# Tuning a minibinder against a periplasmic heavy metal sensor

The target is a periplasmic heavy metal sensor from Verrucomicrobiota, possibly a single domain of the full protein. Its binding site is a helical surface where leucines and valines lie among charged side chains.

Target sequence: MGRRELVLAGCLALGILLGNGGLRAGDHPAANEQGPEGGSWEMRQKIVPLLELPDDRLLEELQKWPRFQKMNLEQKGRLLERIARMRVERVRAAEREAKRLGLTLSEDQRAAFQRQYWQRREEMIRQLWKETEGRRKALREQLDKELKTEFATKREQGSTEANAGAGALRP

Starting minibinder, 67 residues: MTPEEREILRRYFAALRLLLRLMALNGDDSASRERVESYMRKRFEALRRQFPGVDPDEFDEFRRRIR

Folding the sequences together gives this model.
Amino acid sequence: MGRRELVLAGCLALGILLGNGGLRAGDHPAANEQGPEGGSWEMRQKIVPLLELPDDRLLEELQKWPRFQKMNLEQKGRLLERIARMRVERVRAAEREAKRLGLTLSEDQRAAFQRQYWQRREEMIRQLWKETEGRRKALREQLDKELKTEFATKREQGSTEANAGAGALRP
Amino acid sequence: MTPEEREILRRYFAALRLLLRLMALNGDDSASRERVESYMRKRFEALRRQFPGVDPDEFDEFRRRIR
């Protein structure tokens, strides 16, 4: 338990909290143009194709992105920390997958496996996202309706804390 | 330094290298570079509070290597 909280707090340098902080702190101008569902997914779809580029090409593509252009230096630093973490975590995830499959890979095979694994996994993730679009829309609309009903007509009590478990229904 | 601490440090410096490369690509001046390095040093000290096995000299050693 403490190690997980330490990881969250320690990841200030690794960008995990900075990525979350950018979305939550409200100090991030790009967060103001968010669609609730699209903000995190849209940023991910912009970032993921860049992760395999050499550093200079990655930075060149980021600088073409208007949202990145509007970031101040601290915000750019936090995004780059998130990118560096994503690169490392993708290597580690591929290594765990090769181990789970019982594969013993040479050093050259490791690089090829990582590229192939993530190429296929990202395609699967995009397909799943597309196939769930209708359900995700319906759930978001239901959430919007429930929040408007609860907070437009009844504001006196915090029966909202009793709803802490509602997040567990996320698909 | 444990293998876990070494890995976390590797991630941290990978991010710092990207940020400093961005500054170089933009032709940023030494004052802008100093602000970035000051910010990153503060984050390094936060990292060391969580992982006390990380050598306090690692940040300055990294800076010297990339000069």
């Amino acid at each position: 338990m403490g190690r997980r909280e330490l990881v969250l707090a320690g990841c200030l340098a690794l960008g995990i909290l900075l990525g979350n902080g950018g979305l939550r702190a409200g100090d991030h101008p790009a967060a103001n143009e968010q669609g609730p569902e699209g903000g995190s997914w849209e940023m991910r779809q912009k970032i993921v194709p860049l992760l395999e580029l050499p550093d200079d090409r990655l930075l060149e593509e980021l600088q073409k992105w208007p949202r990145f252009q509007k970031m101040n230096l601290e915000q750019k630093g936090r995004l780059l920390e998130r990118i560096a973490r994503m690169r490392v975590e993708r290597v580690r995830a591929a290594e765990r997958e090769a181990k789970r499959l019982g594969l013993t890979l040479s050093e050259d095979q490791r690089a090829a496996f990582q590229r192939q694994y993530w190429q296929r996994r990202e395609e699967m993730i995009r397909q799943l996202w597309k196939e769930t679009e209708g359900r995700r829309k319906a759930l978001r609309e239901q959430l919007d309706k429930e929040l408007k009903t609860e907070f437009a007509t009844k504001r006196e009590q915090g029966s909202t804390e009793a709803n802490a478990g509602a997040g567990a229904l996320r698909p | 330094m444990t293998p876990e601490e070494r890995e976390i440090l590797r991630r941290y410096f990978a991010a710092l290298r990207l940020l400093l490369r961005l500054m170089a690509l933009n032709g940023d001046d030494s004052a802008s570079r100093e602000r970035v390095e000051s910010y990153m040093r503060k984050r390094f000290e936060a990292l060391r509070r969580q992982f006390p096995g990380v050598d306090p000299d690692e940040f300055d050693e990294f800076r010297r290597r990339i000069r």

At the outset, the binder's first helix lies against target residues including L59, L80 and V88, while its second reaches target L73, E74 and E81. The structures are computed, so read every binding effect as a prediction rather than a measurement. Each step mutates the parent sequence, meaning the best design so far, and is compared with it.

## 1. R43G and F51Q

Pairing R43G in helix 2 with F51Q in a loop gives a large predicted loss. Binder R43 forms a salt bridge with target E81 in the parent, whereas binder F51 has no lasting target contact. The variant cannot be placed reliably. Glycine removes the charge and may loosen the helix, but losing the phenylalanine could also disturb the fold.

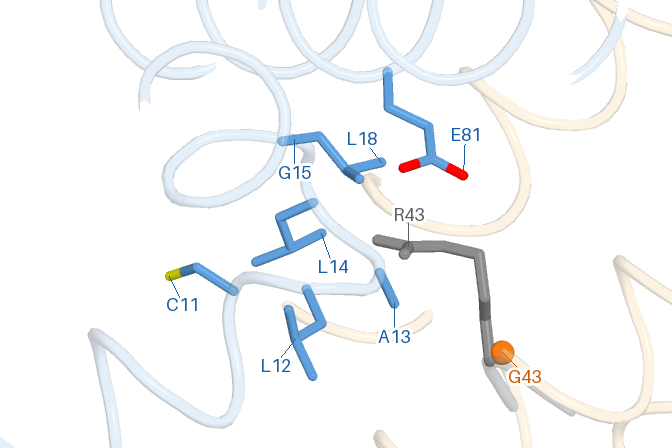
R43G overlaid on the parent's pose near target E81, with the old side chain gray, the new residue orange and target residues blue. Dashes in these pictures mark polar contacts in a single prediction; some don't hold up in repeat predictions, and the text doesn't count them.

## 2. L22Q and Q50H

L22Q in helix 1 and Q50H in helix 2 also bring a large predicted loss. Binder L22 nestles among target L59, Q63, F68, K76 and L80, while binder Q50 has no regular partner. No dependable binding position emerges, plausibly because polar glutamine suits that largely greasy patch poorly, though Q50H may contribute.

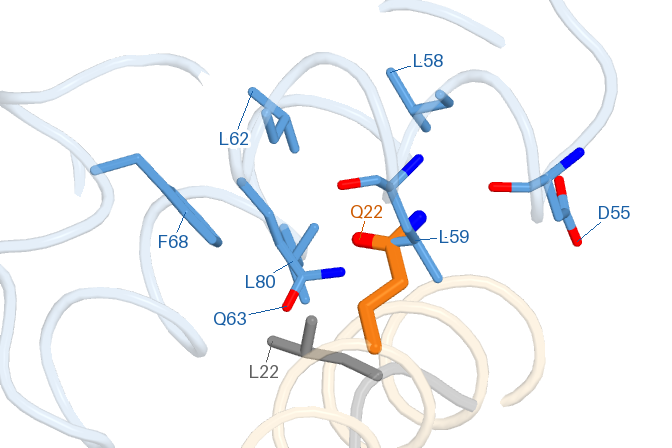
L22Q laid onto the parent's pose, among target L59, Q63, F68 and L80.

## 3. V36L and R43N

Two helix 2 mutations, V36L and R43N, produce a predicted loss. Leucine keeps valine's contact with target L73, but the short, neutral asparagine gives up the salt bridge to target E81. The binder shifts, and its R11 and R21 stop resting on target V88 and L59, respectively. The missing bridge is the likelier cause.

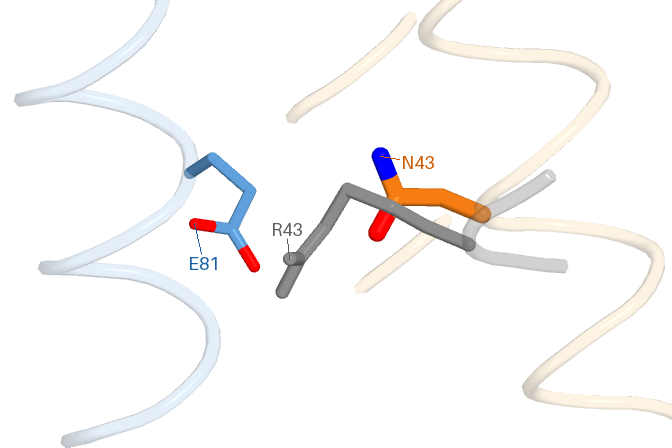
R43N near target E81, with the parent laid onto the new pose.

## 4. R11I and A15I

R11I and A15I, both in helix 1, deliver a predicted gain. Binder R11 touches target V88 and pairs with E89, but also sits near the target's positive R92. In the shifted pose, binder I11 rests on target R85, and I15 lies against target E81 as alanine did. Relieving repulsion and adding hydrophobic surface may both help. The pair enters the parent sequence.

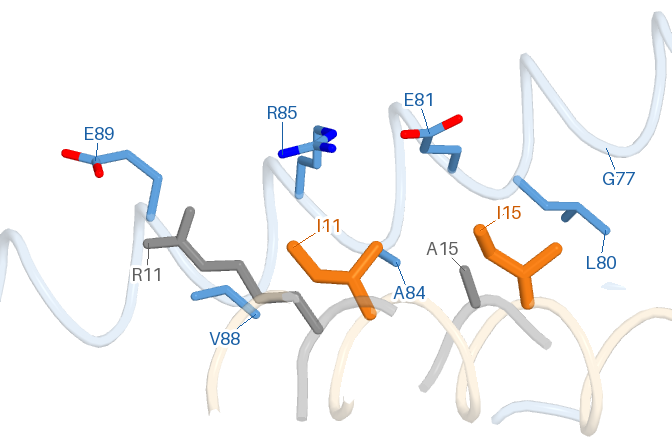
R11I and A15I with target L80, E81, A84, R85, V88 and E89.

## 5. L22Y and R43H

Combining L22Y in helix 1 with R43H in helix 2 leads to a large predicted loss. The binder adopts a different pose. Tyrosine retains target L59, Q63 and F68 and adds L8 and L80, while histidine trades the bridge to target E81 for contact with A13. Either the bulkier ring or the lost charge could be responsible.

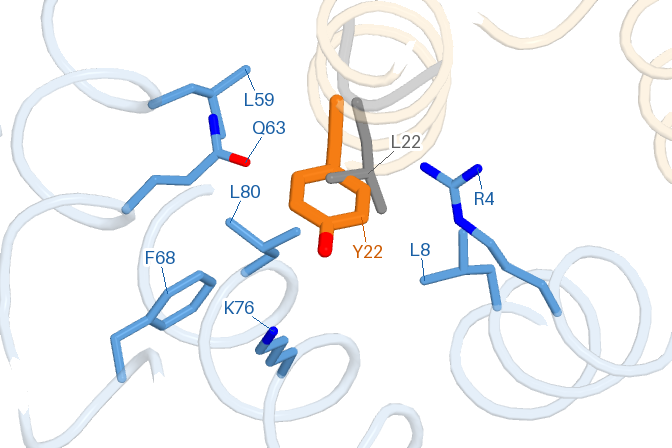
L22Y among target L8, L59, Q63, F68 and L80, with the parent laid onto the new pose.

## 6. V36M

On its own, V36M in helix 2 causes a large predicted loss. Binder V36 only grazes target L73 in this parent, and the variant has no reliable placement. So light a contact does not explain the size of the effect.

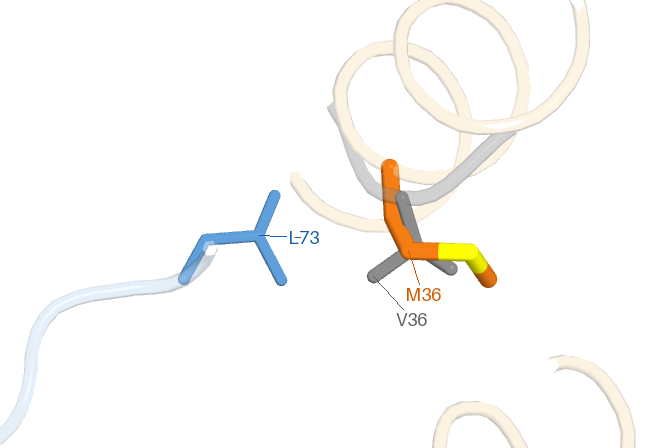
V36M overlaid on the parent's pose beside target L73.

## 7. S32G

S32G, in helix 2, yields a predicted gain and joins the parent sequence. Neither serine nor glycine touches the target consistently, so the contacts offer no explanation. A change in local backbone flexibility is one possibility.

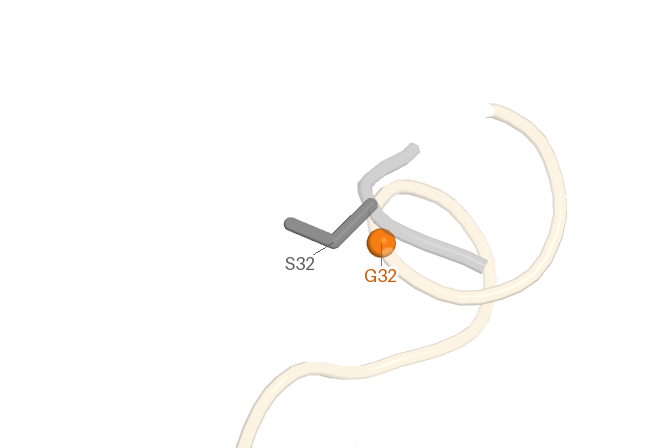
S32G, with no target residue near enough to draw.

## 8. R21A and Y39R

With R21A in helix 1 and Y39R in helix 2, the result is a predicted gain. Alanine gives up a salt bridge to target D56 and now only brushes L59. Binder position 39 moves from target L73 and E74 to R78 and E81, where the glutamate may offset the nearby positive charges of target R78 and R85.

The pose shifts too. Binder E4 reaches target E95, binder E7 swaps a bridge to target R92 for contact with V91, and binder I11 and I15 leave target R85 and E81. Neither mutation can take sole credit, and both carry forward.

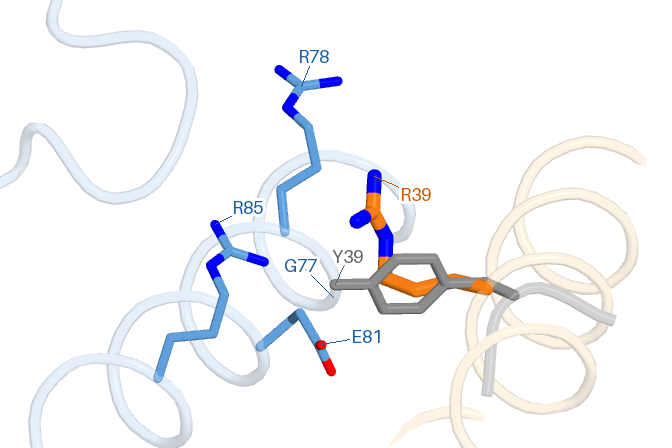
Y39R near target G77, R78, E81 and R85, with the parent laid onto the new pose.

## 9. R10E

Reversing a helix 1 charge with R10E brings a large predicted loss. Binder R10 forms a salt bridge with target D55, and the variant finds no convincing pose. Glutamate probably turns that attraction into repulsion.

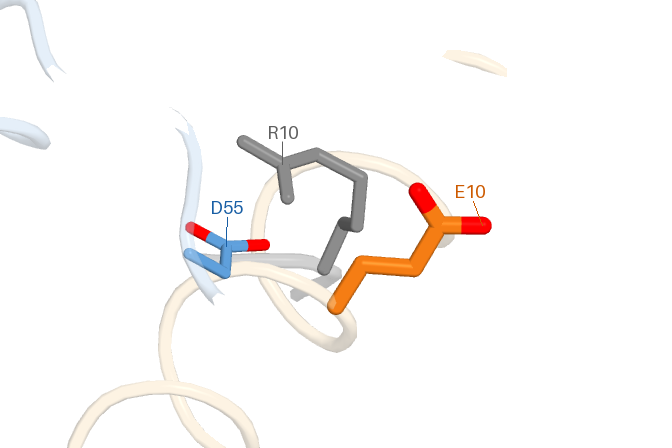
R10E laid onto the parent's pose beside target D55.

## 10. L19Q

L19Q in helix 1 leaves predicted binding essentially unchanged. Leucine lies against target G77 and L80. Glutamine keeps the L80 contact and hydrogen bonds to the G77 backbone, which may repay the cost of placing a polar group there. The parent sequence keeps leucine.

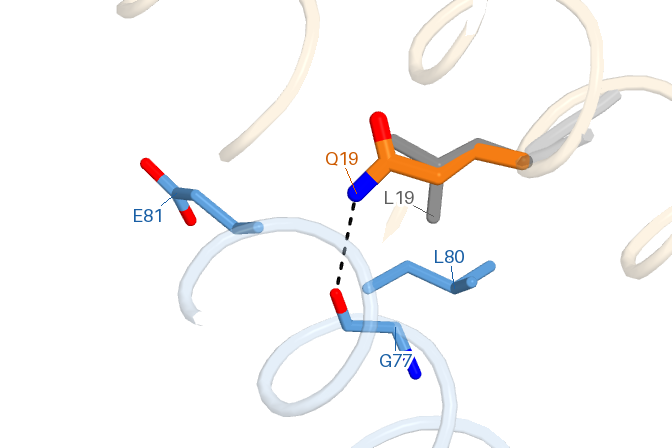
L19Q with target G77, L80 and E81.

## 11. L19V and R43L

L19V in helix 1 and R43L in helix 2 add up to a large predicted loss. The shorter valine still reaches target L80 but misses G77. Leucine at 43 forfeits the bridge to target E81, and binder R39 loses its contact there as well. Removing the charge near target R85 apparently does not compensate.

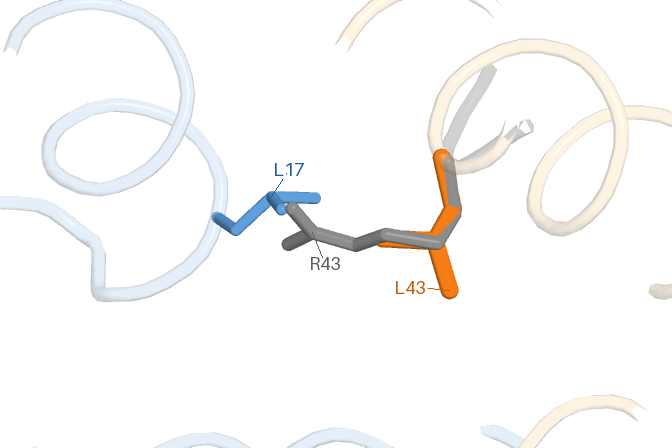
R43L with target L17, the parent laid onto the new pose.

## 12. A14S and V36S

Introducing serines through A14S in helix 1 and V36S in helix 2 gives a large predicted loss. Binder S14 turns a simple contact with target D55 into a hydrogen bond, and S36 still touches target L73. Binder L22 moves from target L73 to L59 and F68, while binder L18 picks up target D55. Serine's polarity or weak helix preference may outweigh these new contacts.

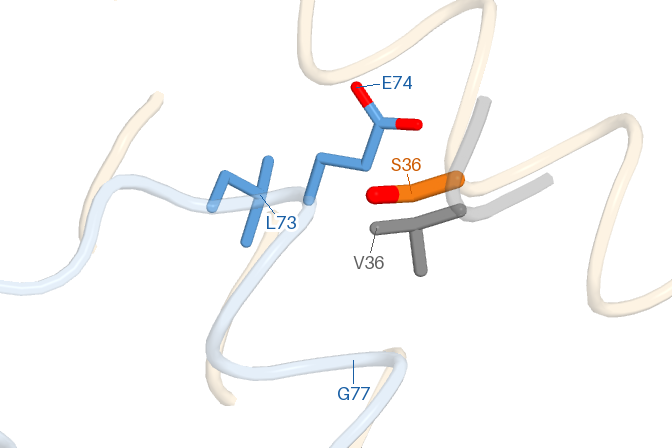
V36S beside target L73, E74 and G77.

## 13. R6E

The helix 1 charge reversal R6E is about neutral for predicted binding. The salt bridge from binder R6 to target E107 disappears with nothing in its place, suggesting that this pair, near the binder's tip, contributes little. The parent sequence stands.

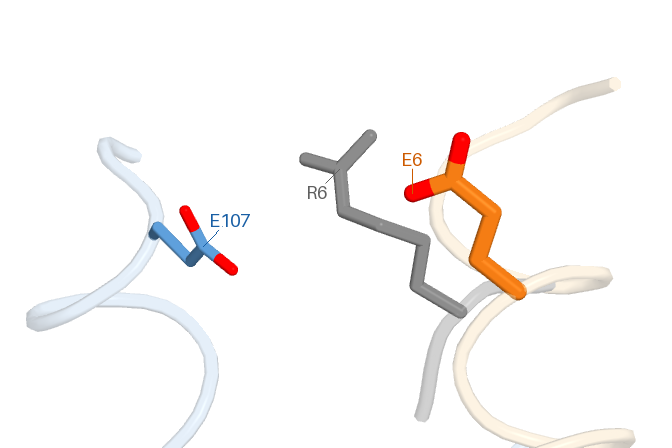
R6E with target E107.

## 14. I15A and R39P

I15A in helix 1 and R39P in helix 2 result in a large predicted loss. In the parent, binder I15 sits on target L80 and A84, and binder R39 on target R78 and E81. The variant docks differently, with alanine skimming target L17, E81 and A84 and proline meeting target C11. Proline may distort the helix, while alanine offers less packing surface.

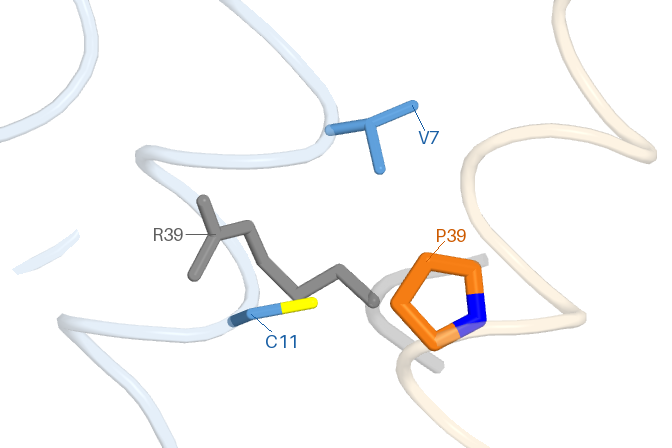
R39P near target V7 and C11, with the parent laid onto the new pose.

## 15. N26V

The loop mutation N26V produces a large predicted loss. Both residues touch target L73, but binder R33 loses its contact with that leucine, and the bridge from binder R10 to target D55 breaks. Branched valine may not accommodate the loop shape that asparagine allows.

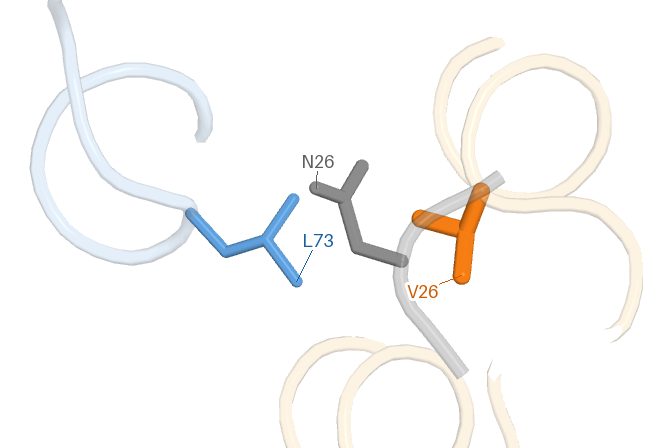
N26V beside target L73.

## 16. D29M and V36L

D29M in the loop and V36L in helix 2 make no appreciable difference to predicted binding. Methionine drops aspartate's contact with target L73, while leucine maintains valine's. This tolerance adds to the suspicion that R43N drives the loss in step 3, although the parents differ. Neither mutation is kept.

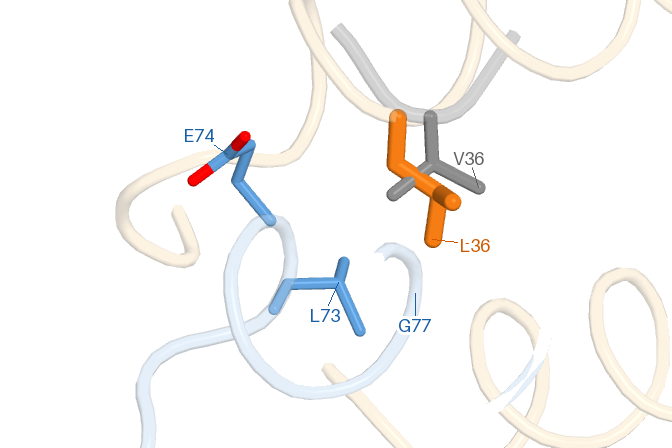
V36L with target L73, E74 and G77.

## What this target wants

The best design carries R11I, A15I, R21A, S32G and Y39R, a large predicted gain over the start with a confidently modeled interface.

Final sequence: MTPEEREILRIYFAILRLLLALMALNGDDSAGRERVESRMRKRFEALRRQFPGVDPDEFDEFRRRIR

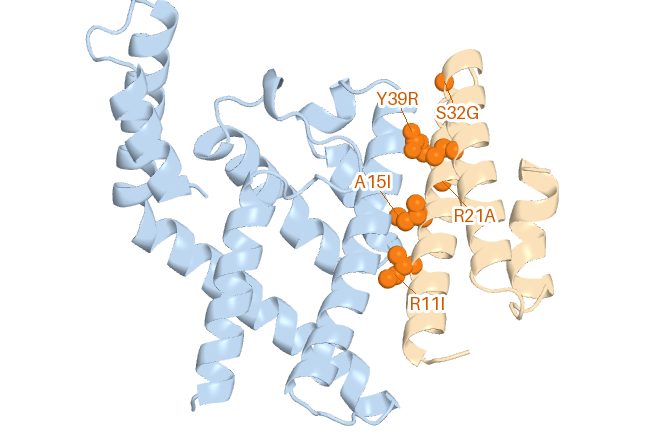
The final complex, with the target pale blue, the binder pale orange and side chains that differ from the start as orange spheres.

The predictions favor a hydrophobic face on helix 1. Binder I8, I11 and Y12 gather around target V88, I15 covers target L80 and A84, and L18 meets target L58, L59 and L80. Binder position 19 accepts leucine or a hydrogen-bonding glutamine. Leucine remains the safest choice at 22, against target L73 and K76, though its replacements are only tested in pairs.

They also favor arginine at binder position 10, facing target D55, and probably at 39 and 43, around target E81. Every variant that replaces R43 shows a predicted loss, always alongside a second mutation. The salt bridges from binder R6 and R21 appear dispensable.

Around target L73, the models prefer binder asparagine at 26 and valine or leucine at 36, with glycine at nearby 32. They argue against glutamate at 10, valine at 26 and methionine at 36 and, less directly, against serines at 14 and 36 or proline within helix 2.